A helix lying beside a β-strand asks two things of a binder: backbone groups that can pair with the strand, and side chains that suit a surface where hydrophobic residues sit among polar and charged ones. The UPF0102 protein KC503_33610 from Myxococcia presents such a site, and the binder here is a nanobody. All structures and effects on binding come from a computational model's assessment of the interface, and none is measured.

Target sequence: MPADGPSTHERGRRGEQIAVDLLRQSGYRIVERNYRWAGGEIDIIAAEGDTLCFVEVRTRQDDERGDPLETVSAHKQRQIVRAARLYLADHDVGDSYVRFDVVGIVYEPEPRAVLIRGAFDAPSNW

Starting nanobody: QVQLVESGGGSVQAGGSLRLSCAASGVTLPIVSMGWFRQAPGKQREFVAAIRVADGITYYADSVKGRFTITRDNAKNTMYLQMDSLKPEDTAVYYCNALIEITPRIDILYWGQGTQVTVSS

Modelled complex:
């Protein structure tokens, strides 16, 4: 059966909501979604216990090659880290630990969703 | 190896009730949570309900709160969805899922094959 999936834009929005649901099922508390600043965006900010997590959501169609859990590019990591620094400068997060997580979502041919805690680290000088 | 089997679907008149079951088998790693999603014809899959294994906390989509109840039998890795006051817009294929901890860092969400629920006006 052919996949009559949504447009790329709609898949992004659907993927983000699935990621929110998965994070809640994993015991996270959602703090904020779509945190925007001049140089980028963090998809989801969430807490897992005493850890504040900056979560990147990645979605793929069945016709894309490669592992849905491919490493986030260095460029994207830098954008996320910059956004996280701005968030932390604007918010009193106390003694929370900080972590960068990824949720990978593939709709076809078989739906899968994978949460990776600590998918990348901030640079030592951040 | 991990298999999720739904049962209990069927046809019912609006206002009626159905009880769905989801049995998880072949699971040797911890189940973090179990849940239900549904997909109506021509629509995207949407969240319905979930239950967290460690503490039994439940979550519901706003559209089903007060009408659907999710429960779990700890001994059998079986989850149930009691669906009351059913409406035609509840018509969909219902999929159960289980979030399984593969490593302390990695959870994977596994899906069942789905069971059809049809609510007639």
């Amino acid at each position: 059966m052919p996949a009559d999936g949504p447009s790329t834009h709609e898949r992004g929005r659907r993927g983000e909501q699935i990621a929110v649901d998965l994070l809640r099922q994993s015991g996270y508390r959602i703090v904020e979604r779509n945190y925007r600043w001049a140089g980028g965006e963090i998809d989801i900010i969430a807490a897992e216990g005493d850890t504040l997590c900056f979560v990147e959501v990645r979605t793929r169609q069945d016709d894309e090659r490669g592992d849905p859990l491919e490493t986030v590019s260095a460029h994207k990591q830098r954008q996320i880290v910059r956004a996280a620094r701005l968030y932390l400068a604007d918010h009193d997060v106390g003694d929370s630990y900080v972590r960068f997580d990824v949720v990978g979502i593939v709709y076809e041919p078989e739906p899968r969703a994978v949460l990776i805690r600590g998918a990348f680290d901030a640079p030592s000088n951040w | 190896q991990v298999q999720l089997v739904e049962s209990g679907g069927g046809s019912v008149q609006a206002g009626g009730s159905l009880r769905l079951s989801c049995a998880a088998s072949g699971v040797t790693l911890p189940i973090v949570s179990m849940g239900w999603f549904r997909q109506a014809p021509g629509k995207q899959r949407e969240f319905v309900a979930a239950i967290r294994v460690a503490d039994g906390i439940t979550y519901y989509a706003d559209s089903v709160k007060g009408r659907f109840t999710i429960t779990r039998d700890n001994a059998k890795n079986t989850m149930y969805l009691q669906m009351d006051s059913l409406k035609p817009e509840d018509t969909a294929v219902y999929y159960c899922n289980a979030l399984i901890e593969i490593t302390p860092r990695i959870d994977i969400l596994y899906w069942g094959q789905g069971t059809q629920v049809t609510v007639s006006s």

Residues are numbered sequentially along each chain, without an antibody numbering scheme. At the start, Arg105, Asp107 and Leu109 in the nanobody's third binding loop, CDR3, form backbone hydrogen bonds with target Arg117, Leu115 and Ala113, respectively. Binder Ser33, Leu99 and Leu109 meet the target helix around Leu22, Gln25 and Ser26. Each candidate is made from the best design so far, the incumbent, and compared with it.

## Candidate 1: position 101

The mutation is glutamate 101 to arginine in CDR3, where the glutamate has no stable contact with the target. Predicted binding is much stronger, and this candidate becomes the incumbent.

The nanobody shifts, bringing its Ile108 and Tyr110 against target Arg112. The new arginine lies near target Arg117, a pairing of like charges that does not explain the gain. The benefit may come from the altered pose.

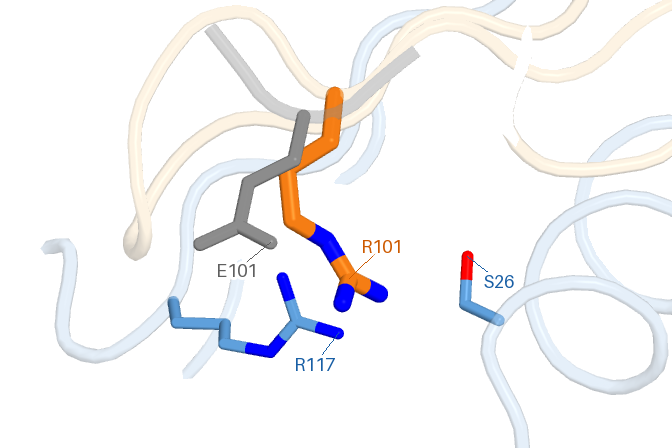
Glutamate 101 to arginine with target Ser26 and Arg117; in close-ups the old side chain is gray, the new one orange and target residues blue. Only one of the repeated predictions is pictured each time, with dashes for its possible hydrogen bonds; the text counts only contacts that most of the models share.

## Candidate 2: positions 99 and 101

Two CDR3 mutations come together: leucine 99 to tyrosine and arginine 101 to asparagine. The leucine rests on target Ser26, and the arginine is near target Arg117. The modelled interface deteriorates sharply.

Tyr99 reaches target Leu22 and Gln25, while Asn101 finds no lasting partner. Other contacts form along the helix, but binder Asp107 loses its hydrogen bond to target Ser26, and binder Ile108 and Tyr110 leave target Arg112. The added helix contacts apparently fail to repay these losses, though neither mutation can be singled out.

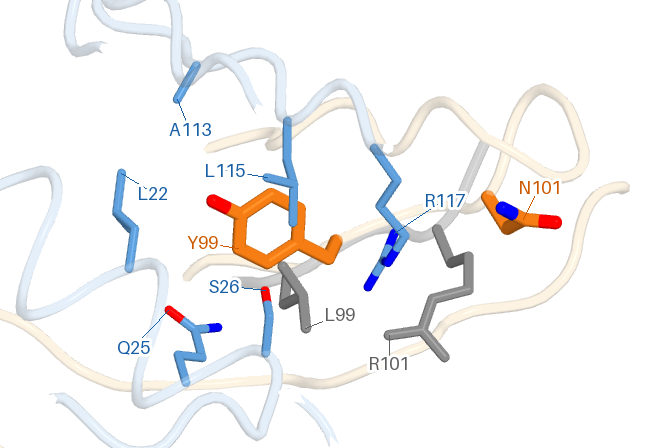
Leucine 99 to tyrosine and arginine 101 to asparagine, with target Leu22, Gln25, Ser26 and Arg117.

## Candidate 3: position 54

In CDR2, alanine 54 to glycine removes a methyl group that makes no persistent target contact. Predicted affinity is lower.

Glycine makes none either, so contacts leave the result unexplained. A more flexible loop is one possible cause.

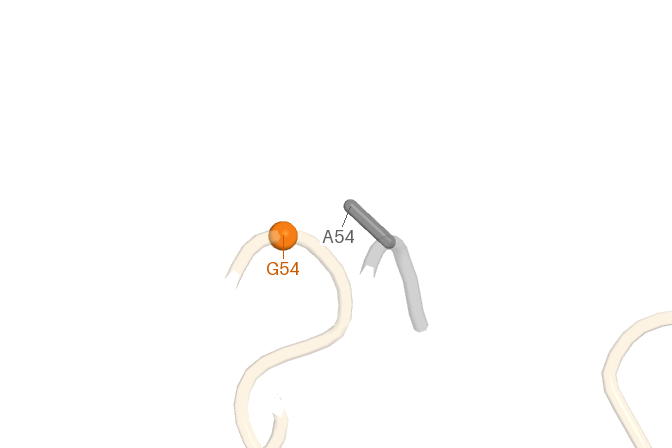
Alanine 54 to glycine, with no target residue close enough to draw.

## Candidate 4: positions 104 and 108

This candidate combines proline 104 to arginine with isoleucine 108 to threonine in CDR3. The proline grazes target Arg117, and the isoleucine lies against target Arg112 and Val114. The pair is predicted to be highly damaging.

Arg104 has no regular partner, Thr108 keeps only Val114, and binder Tyr110 parts from Arg112. The loss could reflect the removal of proline's backbone constraint, the added positive charge or the reduced packing.

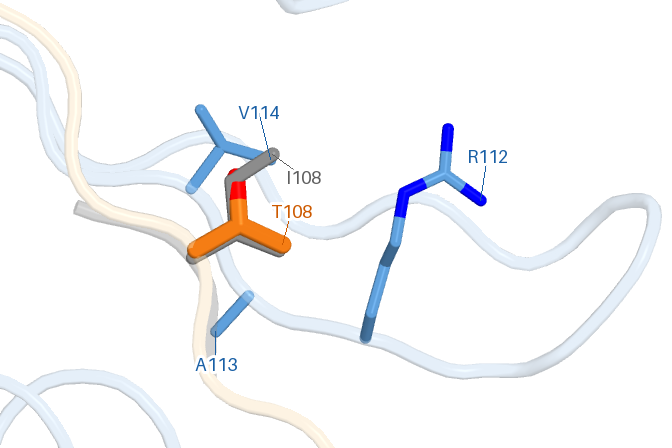
Isoleucine 108 to threonine, with target Arg112, Ala113 and Val114.

## Candidate 5: position 30

Proline 30 to isoleucine alters a CDR1 residue without a settled target contact. Predicted binding is essentially unchanged, and the incumbent stays.

Isoleucine also fails to engage the target, so its hydrophobic surface presumably has nothing to add there.

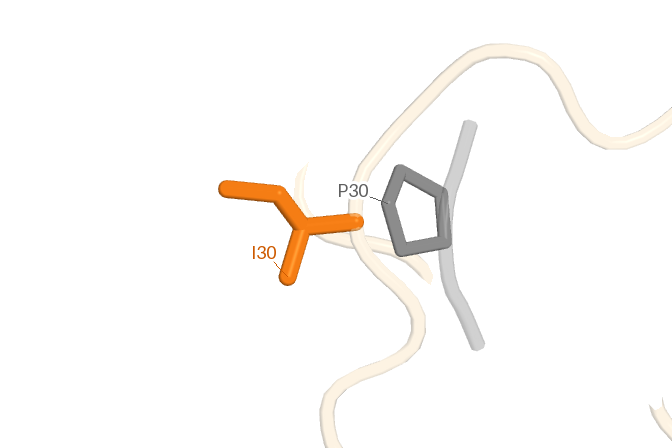
Proline 30 to isoleucine, with no target residue within drawing range.

## Candidate 6: positions 106 and 108

Isoleucine 106 to histidine accompanies isoleucine 108 to threonine. In CDR3, Ile106 brushes target Val114, Leu115 and Arg117, while Ile108 sits on target Arg112 and Val114. Predicted affinity is far lower.

The nanobody cannot be placed reliably, so new contacts cannot be described. Making both neighbours of the strand-pairing Asp107 more polar may unsettle this part of the loop.

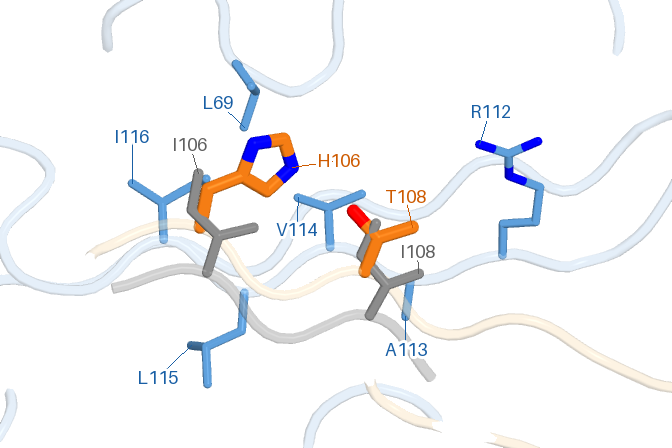
Isoleucine 106 to histidine and isoleucine 108 to threonine, with target Leu69 and Arg112 through Ile116.

## Candidate 7: positions 99 and 106

Here leucine 99 to tyrosine is paired with isoleucine 106 to leucine. Leu99 contacts target Ser26, and Ile106 only skims the target strand. Together they are predicted to impair binding severely.

No dependable pose emerges. A bulky ring beside the helix or altered branching beside the strand could be responsible, but there are no contacts from which to judge.

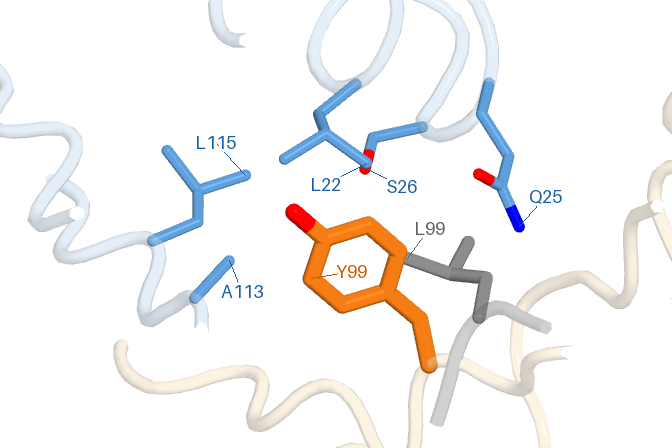
Leucine 99 to tyrosine, with target Leu22, Gln25 and Ser26.

## Candidate 8: position 109

Leucine 109 to asparagine changes a CDR3 residue that spans both parts of the site, its side chain on target Leu22 and its backbone bonded to target Ala113. Predicted binding is weaker.

Asn109 keeps the backbone pairing and adds hydrogen bonding and packing with Ala113, but gives up Leu22. Binder Trp111 gains a hydrogen bond to the backbone of target Pro111, while binder Ser33 loses its bond to target Gln25 and binder Tyr110 leaves target Arg112. New hydrogen bonds, which must displace bonds to water, seem a poor substitute for hydrophobic contact here.

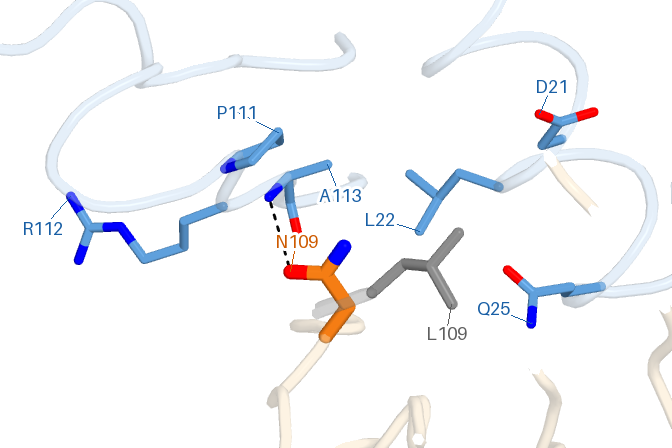
Leucine 109 to asparagine, with target Asp21, Leu22, Pro111 and Ala113.

## Candidate 9: positions 33 and 110

The mutations are serine 33 to aspartate in CDR1 and tyrosine 110 to arginine in CDR3. The serine hydrogen-bonds to target Gln25, and the tyrosine leans on target Arg112. Predicted affinity falls steeply.

The resulting pose is too uncertain to read. Arginine might be repelled by Arg112, and aspartate might be costly to bury against the helix; the two effects cannot be separated.

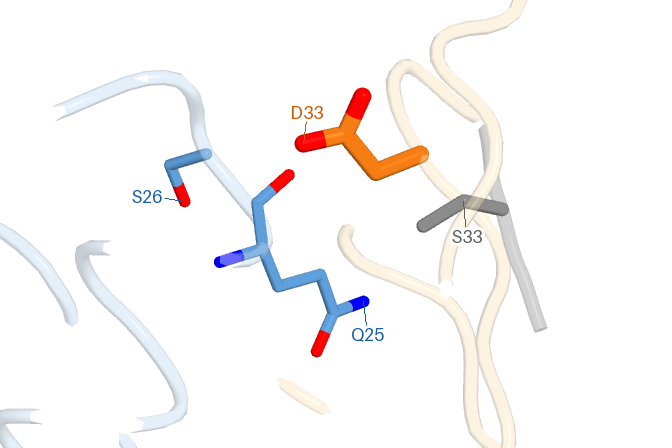
Serine 33 to aspartate, with target Gln25 and Ser26.

## Candidate 10: position 55

Aspartate 55 to serine removes a charge from a CDR2 position with no sustained target contact. The modelled interface improves, and Ser55 joins Arg101 in the incumbent.

The serine does not engage the target either, but binder framework residue Trp111 now settles against target Ile18 and Arg112. The effect appears indirect, and the contacts do not reveal how it is transmitted.

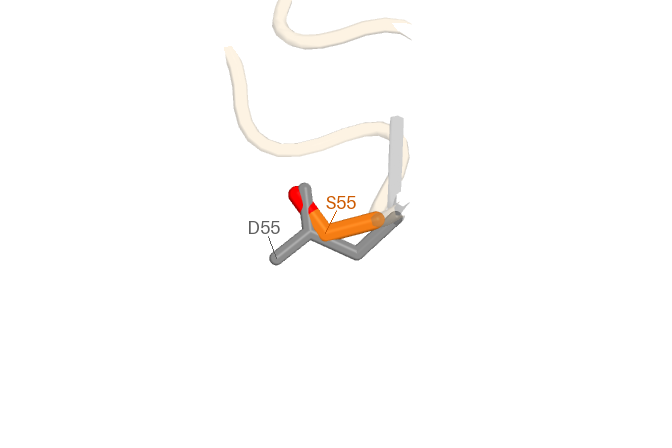
Aspartate 55 to serine, with the old binder laid onto the new pose and no target residue near enough to draw.

## Candidate 11: positions 33 and 109

Serine 33 to valine comes with leucine 109 to methionine. The serine forms a hydrogen bond with target Gln25, while the leucine touches target Leu22 and pairs with the backbone of target Ala113. The combination is predicted to be advantageous, and both mutations are carried forward.

Val33 packs against Gln25 in place of the hydrogen bond. Met109 retains the leucine's contacts and also reaches target Asp21. A longer, flexible nonpolar chain may fit the helix better, and valine may suit the methylene groups of glutamine, but the credit belongs to the pair.

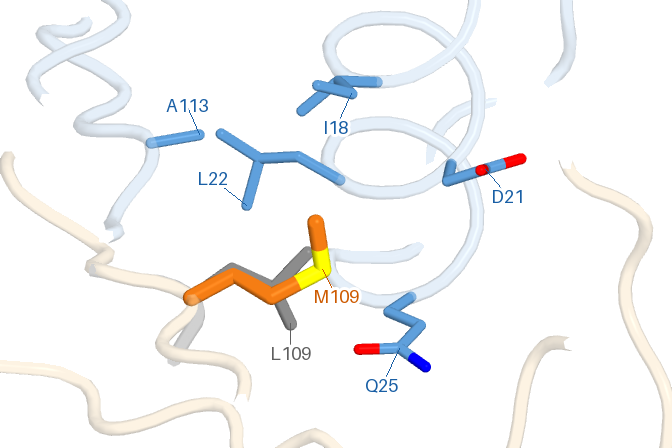
Leucine 109 to methionine, with target Ile18, Asp21, Leu22 and Ala113.

## Candidate 12: positions 99 and 110

Leucine 99 to tyrosine is now joined by tyrosine 110 to glycine. In the incumbent, Leu99 lies against target Gln25 and Ser26, and Tyr110 against target Glu110 and Arg112. Predicted binding is far weaker.

The model finds no trustworthy arrangement of the complex. Glycine removes the ring's packing surface and loosens the backbone, while tyrosine at 99 may crowd the helix; either could contribute.

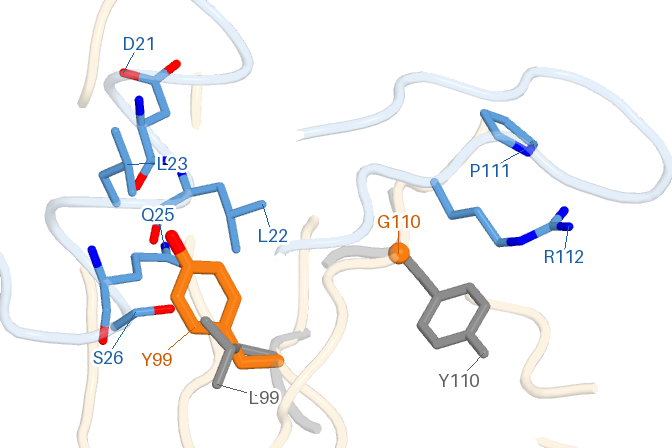
Leucine 99 to tyrosine and tyrosine 110 to glycine, laid onto the earlier design's pose, with target Gln25, Ser26, Pro111 and Arg112.

## Candidate 13: position 108

Isoleucine 108 to phenylalanine enlarges the side chain resting on target Arg112 and Val114. The mutation is predicted to impair binding.

The ring touches the same residues, so the contacts alone give no explanation. Its size or flat shape may fit the strand less well.

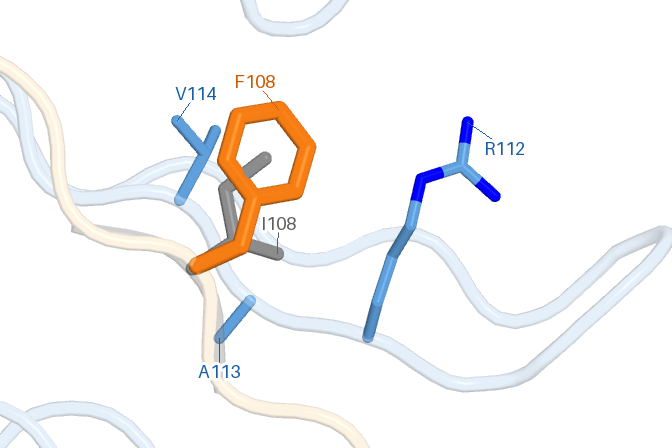
Isoleucine 108 to phenylalanine, with target Arg112, Ala113 and Val114.

## Candidate 14: position 108

Isoleucine 108 to threonine is tried alone, again replacing the side chain on target Arg112 and Val114. It is predicted to be tolerated, with about the same binding, and the incumbent keeps isoleucine.

Thr108 holds Arg112 but loses Val114. Since threonine and isoleucine are both β-branched, compact shape may matter more here than hydrophobicity. This also casts suspicion on the accompanying mutations in candidates 4 and 6, although those were made from an earlier incumbent.

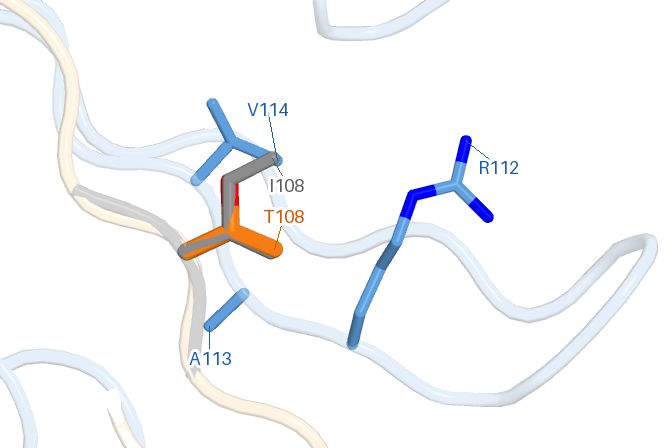
Isoleucine 108 to threonine beside target Arg112, Ala113 and Val114.

## Candidate 15: position 104

Proline 104 to glutamate replaces a residue in marginal contact with target Arg117. Predicted affinity hardly moves, and the proline is retained.

Glutamate likewise only grazes Arg117 and forms no salt bridge. Opposite charges probably offer little unless they are held close together.

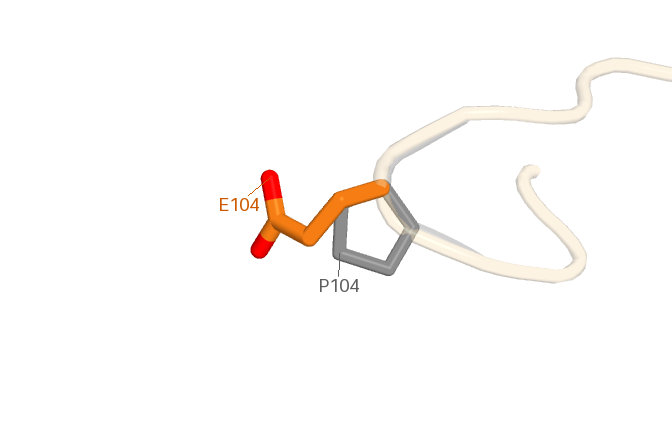
Proline 104 to glutamate, with no target residue close enough to show.

## Candidate 16: positions 33 and 105

Valine 33 to asparagine is combined with arginine 105 to asparagine. The valine sits on target Gln25, and the arginine hydrogen-bonds to the backbone of target Arg117 and Gly118. The modelled interface deteriorates greatly.

Asn33 still touches Gln25 and adds a hydrogen bond to its backbone. Asn105 keeps the bonds to Arg117 but loses Gly118, and binder Asp107 no longer packs against target Leu115. The shorter reach at 105 may loosen this end of the strand pairing, although a cost at 33 cannot be excluded.

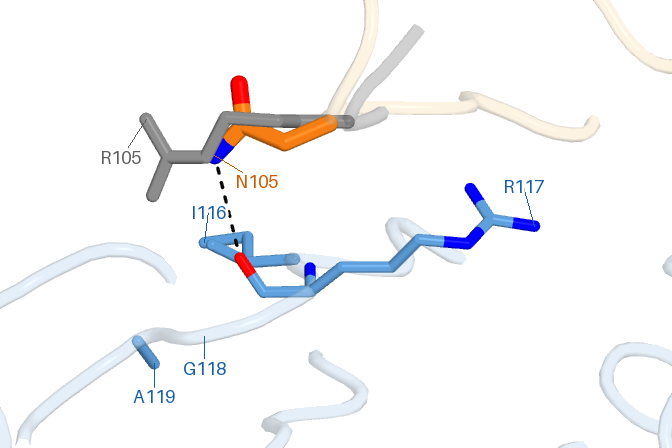
Arginine 105 to asparagine, with target Ile116, Arg117, Gly118 and Ala119.

## Candidate 17: positions 106 and 110

The mutations are isoleucine 106 to leucine and tyrosine 110 to arginine. Ile106 lightly touches target Val114, Leu115 and Arg117, while Tyr110 rests on target Glu110 and Arg112. Predicted binding is much weaker.

The nanobody's placement is uncertain. Exchanging an aromatic ring for a positive charge beside Arg112 is a plausible cause, but neither mutation is tested alone.

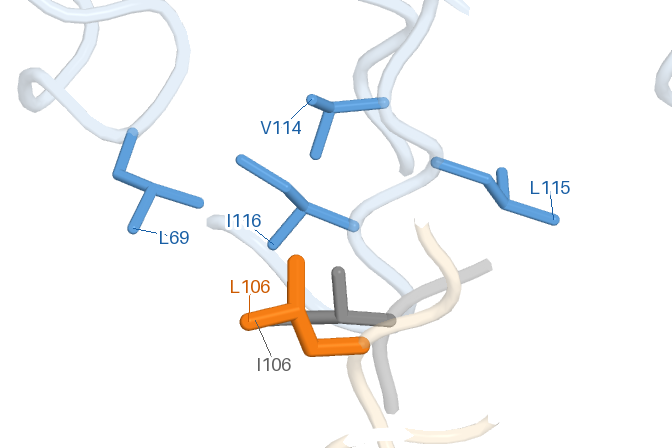
Isoleucine 106 to leucine, with target Leu69, Val114, Leu115 and Ile116.

## The resulting design

The best design overall is candidate 11, which carries serine 33 to valine, aspartate 55 to serine, glutamate 101 to arginine and leucine 109 to methionine. Its predicted binding is far stronger than that of the starting nanobody, and its interface is modelled with confidence.

Final sequence: QVQLVESGGGSVQAGGSLRLSCAASGVTLPIVVMGWFRQAPGKQREFVAAIRVASGITYYADSVKGRFTITRDNAKNTMYLQMDSLKPEDTAVYYCNALIRITPRIDIMYWGQGTQVTVSS

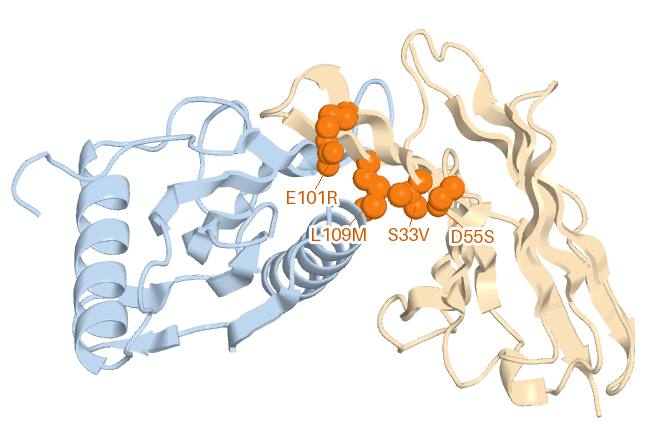
The final complex, with the target pale blue, the binder pale orange and side chains that differ from the start as orange spheres.

## What the target wants

The predictions favor a CDR3 that pairs with the target strand through the backbones of binder residues 105, 107 and 109. Arg105 also reaches target Gly118, and Asp107 forms a salt bridge with target Arg117 and a hydrogen bond with target Ser26. A compact, β-branched residue at 108 and the aromatic Tyr110 and Trp111 gather around target Arg112.

Against the helix, the favored binder side chains are nonpolar: Val33 and Leu99 on target Gln25, and Met109 on target Asp21 and Leu22. Binder Arg101 and Ser55 are preferred to the original acidic residues, apparently for indirect reasons.

The predictions disfavor asparagine at 109, phenylalanine at 108 and glycine at 54. Every candidate that puts tyrosine at 99, or replaces Ile106 or Tyr110, has much weaker predicted binding, as do those with Arg104, Asn101, Asn105, Asp33 or Asn33, though all these warnings rest on paired mutations. Extra hydrogen bonds do not reliably improve the modelled interface when existing packing is lost.